User: The target is the ABC-type transporter Mla subunit MlaD from Actinomadura, and the binder is a nanobody. Residues are counted sequentially along each chain.
Target sequence: MSQNDDYRINITGNVSGQVGSGRNVHQTQNVGAARADEVTAALDRLEDLLRRHADRLAEADRATRDVEALRRELQEPDPDPEALRDTTGRLARRVAGVTVLVEAVNGLTALLGLGG
Starting nanobody: QVQLVESGGGPVEAGGSLRLSCAASGRTGSYSSLAWFRQAPGKEREFLSVLIPALDLISIADSVKGRFTMSRDPAKITVYLQMNGLKPEDTAVYYCAAAGPGGGGNFGLDPNYADWGQGTQVTVSS

A model of the two together, with the target as the first chain:
């Protein structure tokens, strides 16, 4: 976990702590309905930004597929943090030349609790 | 770095309301998110809410959802925390914090925030 979340949760993970201390996953387990709505809204916003800036990206189609992969993984009952981290990392590299996209991917990474 | 100054704290009776402000200055284009935290005496810092401008998104911790809301002034780098229905257990120092460029980490964790304000005290009496 991540914790996210409020995201965050927490899945927990985490060792040096999380904002809602609870030890666990606090760190995150905040994938409740309201948080799930926030993640959905963030992914929708990122897709919109990708469409608006696609002509500035060498790998726009692959970046779009990264977002689709994130959405699919996040709909699983037990999303795999390493898959999420790997996908957000690739997405970050693919959008690196477009500042607004970099900021959006970084914000999504923080929302999902995948720092690092 | 971003310099952050909180204001708006003070004493308030239970059931009352307060609006906290956090004014940011300095290299304000260098943060990816801005958050509110609080710390009651003897407790660890608790995440309350975050603004992520690039995603046009505000997230509020479940523990205060419905009573606290976060907003920003679109013309300024200022964020607000509106606190309604205050209870004695809301007594704490309230902090504004900014995560640096790159925005790493779980935004609910205080080590992810590089710049912190000095805090503003909120004291809710019974």
């Amino acid at each position: 976990m991540s914790q996210n979340d409020d995201y965050r949760i927490n899945i927990t993970g985490n060792v040096s702590g999380q904002v809602g201390s609870g030890r666990n996953v606090h760190q995150t387990q905040n994938v409740g309905a309201a948080r799930a709505d926030e993640v959905t809204a963030a992914l929708d916003r990122l897709e919109d930004l990708l469409r608006r800036h696609a002509d500035r990206l060498a790998e726009a189609d692959r970046a779009t597929r990264d977002v689709e992969a994130l959405r699919r993984e996040l709909q699983e009952p037990d999303p795999d943090p390493e898959a999420l981290r790997d996908t957000t990392g690739r997405l970050a590299r693919r959008v690196a030349g477009v500042t607004v996209l970099v900021e959006a991917v970084n914000g999504l990474t923080a929302l999902l609790g995948l720092g690092g | 770095q971003v310099q952050l100054v909180e204001s708006g704290g003070g004493p308030v009776e239970a059931g009352g309301s307060l609006r906290l402000s956090c004014a940011a200055s300095g290299r304000t284009g260098s943060y990816s998110s801005l958050a509110w935290f609080r710390q009651a005496p003897g407790k660890e810092r608790e995440f309350l809410s975050v603004l992520i401008p690039a995603l046009d998104l505000i997230s509020i911790a479940d523990s205060v959802k419905g009573r606290f809301t976060m907003s920003r002034d679109p013309a300024k780098i200022t964020v607000y925390l509106q606190m309604n229905g205050l209870k004695p257990e809301d007594t704490a120092v309230y902090y504004c914090a900014a995560a640096g460029p790159g925005g790493g980490g779980n935004f609910g964790l205080d080590p992810n925030y590089a710049d912190w304000g000095q805090g503003t005290q909120v004291t809710v009496s019974s």
Every structure and effect discussed here is a likely but unverified prediction from a structural model, not a measurement. The first candidate makes three replacements, D56A + G105L + N106L, the first in CDR2 and the others in CDR3. What happens?

Model: Predicted binding stays about the same, so the starting sequence remains the working design. Asp56 only grazes the target's Arg45, and Gly105 sits loosely by the end of the target's last helix. The binder's Asn106 does pack on Gly113. In the candidate the nanobody settles into a different pose, where none of the three new side chains keeps a steady target contact. Whatever makes up for the lost contact isn't visible at these positions.

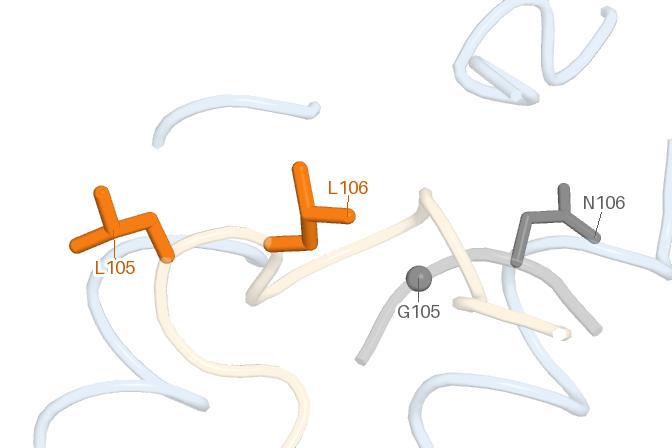
Close-up of G105L and N106L, with the old binder laid onto the new pose, old side chains gray and new ones orange; no target residue is close enough to be drawn in blue. Each close-up shows one of several predicted models, with close polar atoms joined by dashes; the text follows the consensus of the predictions, so the two can differ.

User: Next is G108H, also in CDR3. It puts an aromatic, polar ring where there was no side chain.

Model: This replacement is predicted to strengthen binding by a large margin, and it is carried forward. The contacts don't explain why. Neither Gly108 nor His108 holds a steady target contact here. The pose shifts: the backbone of the binder's Gly102 gains a hydrogen bond to the target's Asn106, while Leu55 stops packing on Leu108 of the target.

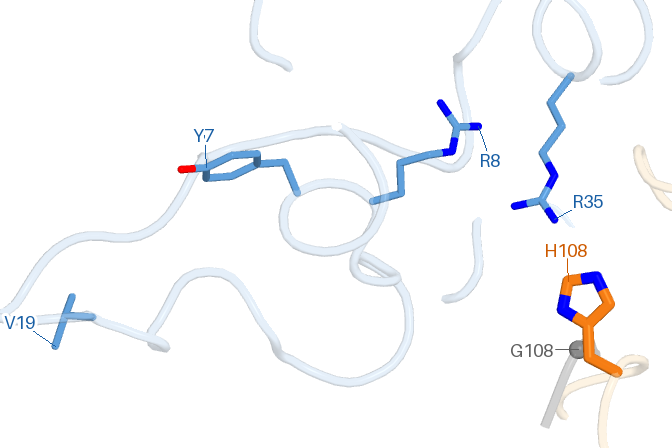
Close-up of G108H, with the target's Tyr7, Arg8, Val19 and Arg35 drawn.

User: Now Y31R + L109I. The first is in CDR1 and swaps a neutral ring for a positive charge; the second, in CDR3, exchanges one greasy side chain for another.

Model: The pair is favored by the calculation, and both replacements join the working design. Tyr31 has no steady target contact, whereas Arg31 forms a salt bridge with the target's Glu103, a natural match of opposite charges. Position 109 touches nothing steadily before or after. Elsewhere, Ile52 now packs on Leu111, Pro101 packs on Glu103, and the backbone of Ile60 bonds to Glu38. In exchange, the Ala54 backbone loses its hydrogen bond to Arg45, and Leu57 leaves Leu111. The arginine is the likelier contributor, but this candidate doesn't separate the two.

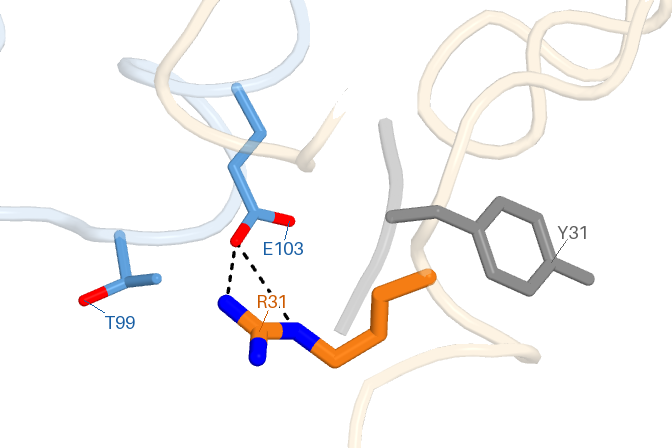
Close-up of Y31R, with the old binder laid onto the new pose and the target's Thr99 and Glu103 drawn.

User: What about L34M, a swap of similar-sized hydrophobic residues in CDR1?

Model: It is predicted to weaken binding, so Leu34 stays. Neither side chain steadily touches the target, so any effect must be indirect. The one recorded loss is Pro101's packing on Glu103, which is too little to explain the result with confidence.

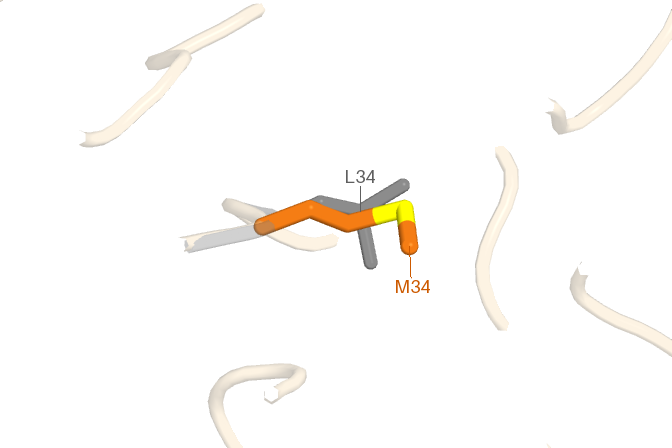
Close-up of L34M; no target residue is close enough to be drawn.

User: R31D returns to CDR1 and reverses the charge at position 31.

Model: The calculation disfavors it, and Arg31 is kept. The salt bridge to the target's Glu103 disappears, and Asp31 finds no steady partner. Pro101 also stops packing on Glu103 as the pose shifts. A negative side chain facing a negative glutamate should be repelled, which is a plausible reason for the loss. As a single replacement, this supports positive over negative charge here.

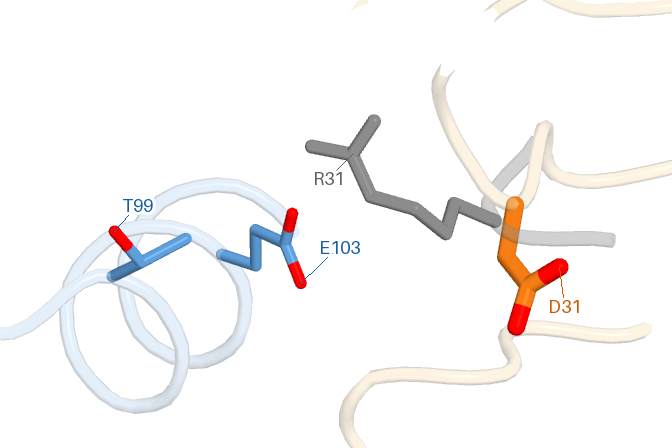
Close-up of R31D, with the target's Thr99 and Glu103 drawn.

User: F107L, in CDR3, trades an aromatic ring for a smaller, branched hydrophobic side chain. How does it fare?

Model: Computed to be unfavorable, it is not adopted. Phe107 packs on the target's Gly107, Ala110 and Leu111, and its backbone pairs with that of Ala110. Leu107 keeps the backbone pairing but packs only on Ala110. The binder's Gly105 also loses its backbone bond with Gly115. There are gains too: Leu55 packs on Arg45, Leu57 packs on Leu111, and the side chain of His108 bonds to the backbone of Gly32. With contacts moving both ways, they don't settle the cause.

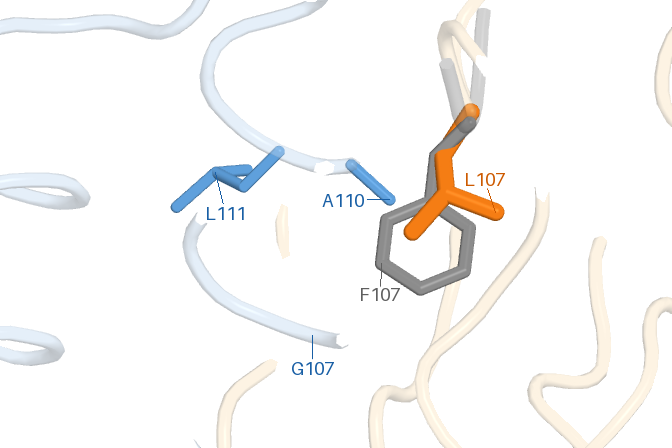
Close-up of F107L, with the target's Gly107, Ala110 and Leu111 drawn.

User: The next candidate is I58G + S59A in CDR2, which trims both side chains.

Model: Predicted binding is far weaker, and the model no longer places the nanobody reliably, so there are no new contacts to compare. In the working design, Ile58 just brushes the target's Glu38, while Ser59 makes a hydrogen bond to it. Alanine's side chain cannot make that bond, which may matter, but the two replacements aren't separated.

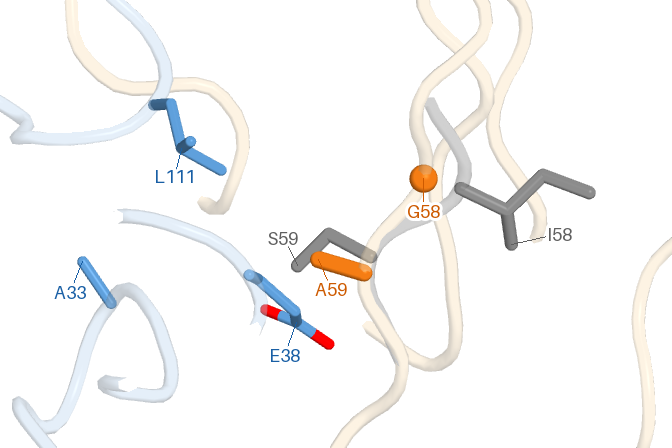
Close-up of I58G and S59A, with the variant laid onto the earlier design's pose and the target's Ala33, Glu38 and Leu111 drawn.

User: And I52F + S59E, again in CDR2? One enlarges a hydrophobic side chain; the other replaces a small polar one with a negative charge.

Model: The calculation disfavors this pair strongly, again without a dependable pose, and neither replacement is kept. Ile52 packs on the target's Leu111, and Ser59 bonds to Glu38. A glutamate at 59 would put negative charge near Glu38, so repulsion is a reasonable suspicion. The part played by phenylalanine at 52 remains unknown.

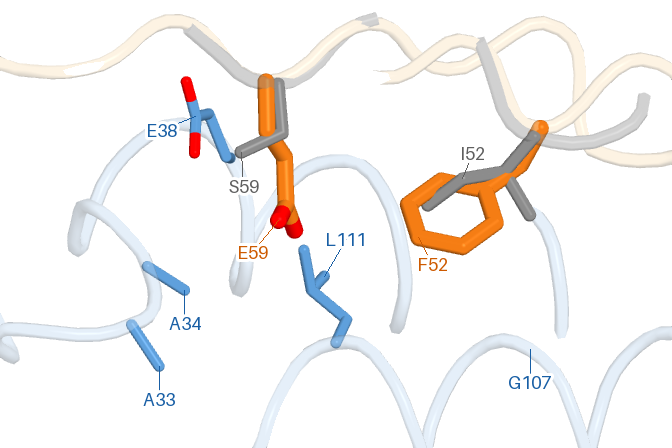
Close-up of I52F and S59E, with the variant laid onto the earlier design's pose and the target's Ala33, Ala34, Glu38, Gly107 and Leu111 drawn.

User: F107W goes the other way in size at position 107. Does the larger aromatic ring suit the site?

Model: No, it is predicted to weaken binding greatly, and Phe107 remains. Trp107 still packs on the target's Gly107, Ala110 and Leu111, but the backbone pairing with Ala110 is gone. The shifted pose also loses Ile52's packing on Leu111, Ile60's backbone bond to Glu38, and the backbone pairing between Gly105 and Gly115. The bulkier side chain probably fits only by displacing the loop around it.

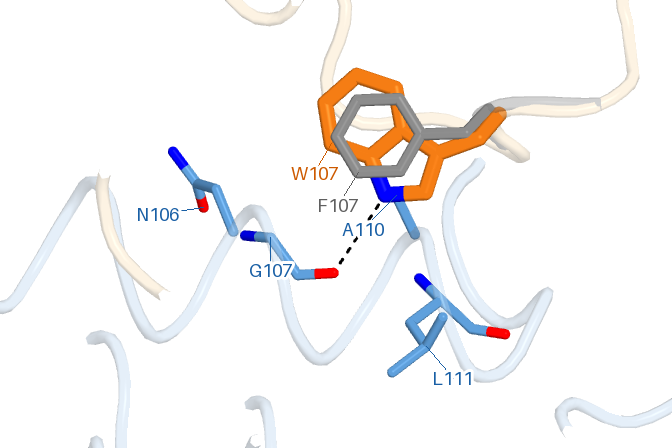
Close-up of F107W, with the old binder laid onto the new pose and the target's Asn106, Gly107, Ala110 and Leu111 drawn.

User: Then L55G + F107R, which removes a CDR2 side chain and puts a charge in CDR3.

Model: Together they are computed to be highly unfavorable, with no trustworthy pose, and the working design is unchanged. Leu55 packs on the target's Ala104 and Gly107, and Phe107 covers Gly107, Ala110 and Leu111. Glycine offers no side chain to cover that surface, and arginine brings charge to a largely nonpolar patch. Either could hurt; the candidate can't say which does.

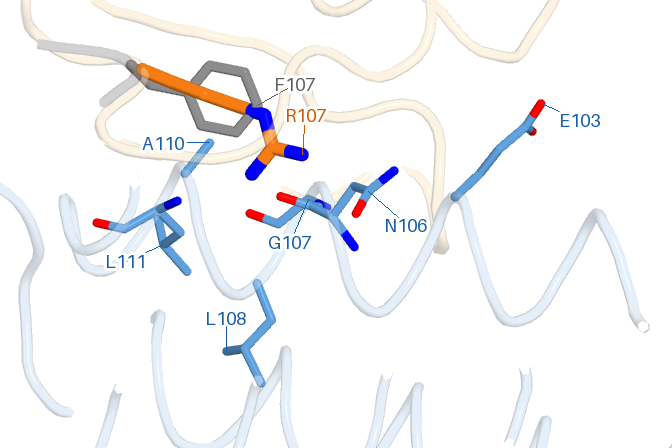
Close-up of F107R, with the variant laid onto the earlier design's pose and the target's Glu103, Asn106, Gly107, Leu108, Ala110 and Leu111 drawn.

User: G103N + G104T + F107V changes three CDR3 positions, adding two polar side chains and a small branched one.

Model: This set is favored by the calculation, and all three replacements are carried forward. Thr104 packs on the target's Asn106 and Thr109, where Gly104 only skimmed the surface. Asn103 does little more than graze Asn106 and Ala110. Val107 keeps the backbone pairing and packing with Ala110 but gives up Gly107 and Leu111. Arg31 now also packs on Glu103, and Leu57 on Ala41 and Leu111, while Gly105 loses its backbone bond with Gly115. Threonine's added contact may help, though the three aren't isolated. Since valine is smaller still than leucine, small size alone can't explain the F107L result.

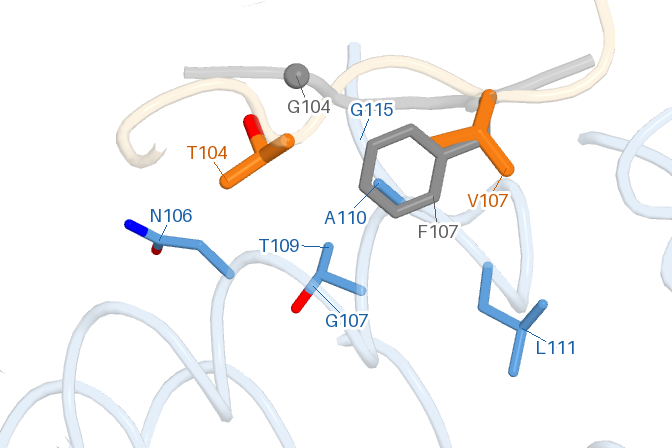
Close-up of G104T and F107V, with the target's Asn106, Gly107, Thr109, Ala110, Leu111 and Gly115 drawn.

User: What does I52E + N106K do? It places a negative charge in CDR2 and a positive one in CDR3.

Model: Binding is predicted to be much weaker, without a reliable pose, so both original residues stay. Ile52 packs on the target's Leu111, and a charged glutamate is a poor match for that greasy partner. The binder's Asn106 packs on Gly113; what lysine does there can't be judged separately.

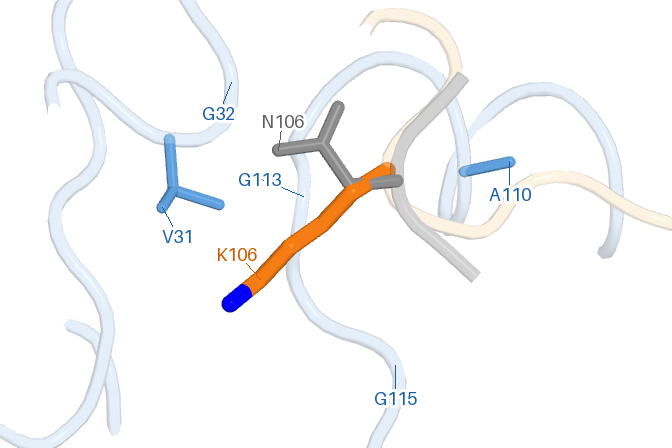
Close-up of N106K, with the variant laid onto the earlier design's pose and the target's Val31, Gly32, Ala110, Gly113 and Gly115 drawn.

User: L55N + T104N puts an asparagine in each of CDR2 and CDR3.

Model: That pair is strongly disfavored by the calculation, and the model again finds no dependable pose. Neither is adopted. Leu55 packs on the target's Ala104, Gly107 and Leu108, and Thr104 on Asn106 and Thr109. Polar asparagine suits the mostly nonpolar surface under Leu55 less well, a likely but unisolated part of the problem.

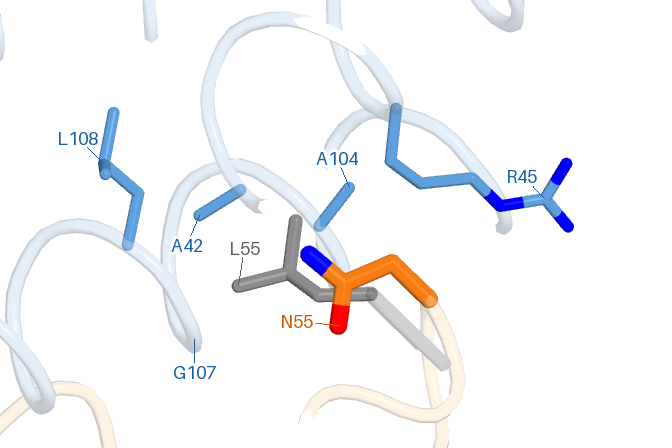
Close-up of L55N, with the variant laid onto the earlier design's pose and the target's Ala42, Arg45, Ala104, Gly107 and Leu108 drawn.

User: And three neighbors in CDR2, L55T + D56E + L57G?

Model: Computed to be very unfavorable, the trio leaves no confident placement and is dropped. Leu55 packs as before, and Leu57 lies against Glu38, Ala41, Ala42 and Leu111 of the target. Threonine and glycine would both shrink this hydrophobic cover, which plausibly costs binding. Asp56 merely skims Arg45, so D56E seems a less obvious culprit, but it isn't tested alone.

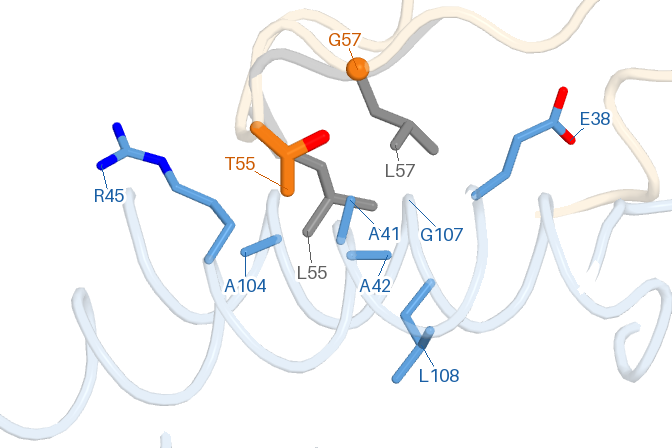
Close-up of L55T and L57G, with the variant laid onto the earlier design's pose and the target's Glu38, Ala41, Ala42, Arg45, Ala104, Gly107 and Leu108 drawn.

User: N106P + V107P + H108F puts two prolines and a phenylalanine in a row in CDR3.

Model: It is predicted to weaken binding severely, so Asn106, Val107 and His108 stay. Pro106 loses the packing on Gly113. Pro107 packs on Ala110 and Leu111 but loses the backbone pairing with Ala110; proline's rigid ring and missing backbone N–H may be to blame. Phe108 still packs on Gly32 and Ala34, adding Ala33 but losing the Leu111 contact that His108 makes in the working design. Farther away, Leu57 leaves Ala41 and Ala42, and Ile60's backbone bond to Glu38 breaks.

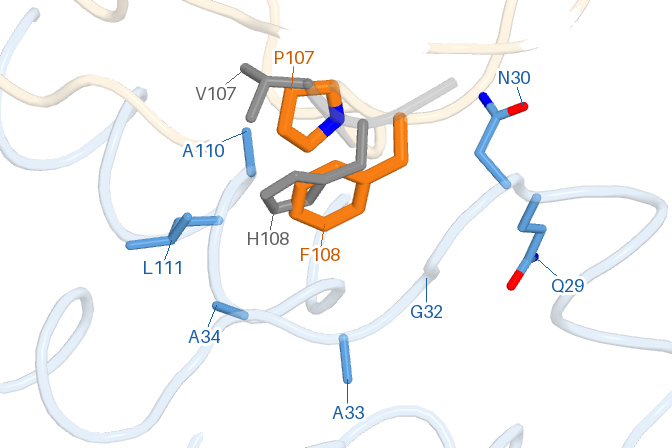
Close-up of V107P and H108F, with the target's Gln29, Asn30, Gly32, Ala33, Ala34, Ala110 and Leu111 drawn.

User: What about S59Y + G102A + G105K, one replacement in CDR2 and two in CDR3?

Model: The set is computed to be far less favorable and is not carried forward. Tyr59 packs on the target's Glu38 but loses Ser59's hydrogen bond to it. Ala102 and Lys105 touch the target only lightly, much like the glycines they replace. The shifted pose also loses Leu57's packing on Ala41, Ile60's backbone bond to Glu38, and Asp62's packing on Arg8. Tyrosine's bulk may force that shift, though the candidate doesn't isolate it.

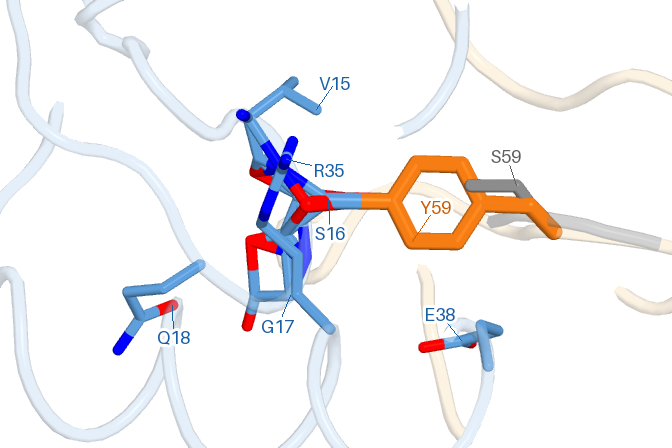
Close-up of S59Y, with the old binder laid onto the new pose and the target's Val15, Ser16, Gly17, Gln18, Arg35 and Glu38 drawn.

User: Which design does that leave, and what does this target want from a binder?

Model: The best design carries Y31R + G103N + G104T + F107V + G108H + L109I, and is predicted to bind far more strongly than the starting nanobody.
Final sequence: QVQLVESGGGPVEAGGSLRLSCAASGRTGSRSSLAWFRQAPGKEREFLSVLIPALDLISIADSVKGRFTMSRDPAKITVYLQMNGLKPEDTAVYYCAAAGPGNTGNVHIDPNYADWGQGTQVTVSS

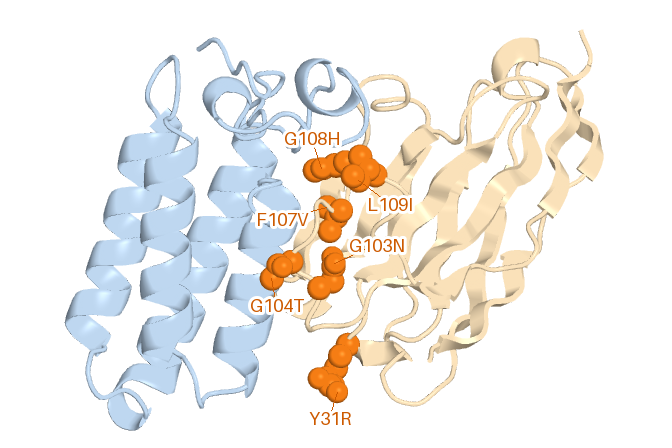
The whole final complex, with the target pale blue, the binder pale orange, and the side chains that differ from the start shown as orange spheres.

The predictions favor a hydrophobic CDR2 set against the target's helices: Ile52 on Leu111, Leu55 on Ala104, Gly107 and Leu108, and Leu57 on Ala41, Ala42 and Leu111. Polar, charged or missing side chains there appear only in strongly disfavored candidates, always in combination. Beside them, a small hydrogen-bonding serine at 59 suits Glu38; alanine, glutamate and tyrosine all appear in sets that fare far worse.

At 31, the predictions favor a positive charge facing Glu103 and argue against a negative one. Asp62, near Arg8 and Arg35, and Lys65, near Asp37, also form salt bridges, but neither is varied.

In CDR3, position 107 needs a modest hydrophobic side chain that preserves the backbone pairing with Ala110. Valine works within its trio; leucine and especially tryptophan, tested alone against phenylalanine, do not help. Histidine at 108 has the clearest single-replacement support, though its benefit isn't explained. Threonine at 104 and asparagine at 106 look worth keeping, with less certainty, because their alternatives are tested only in groups.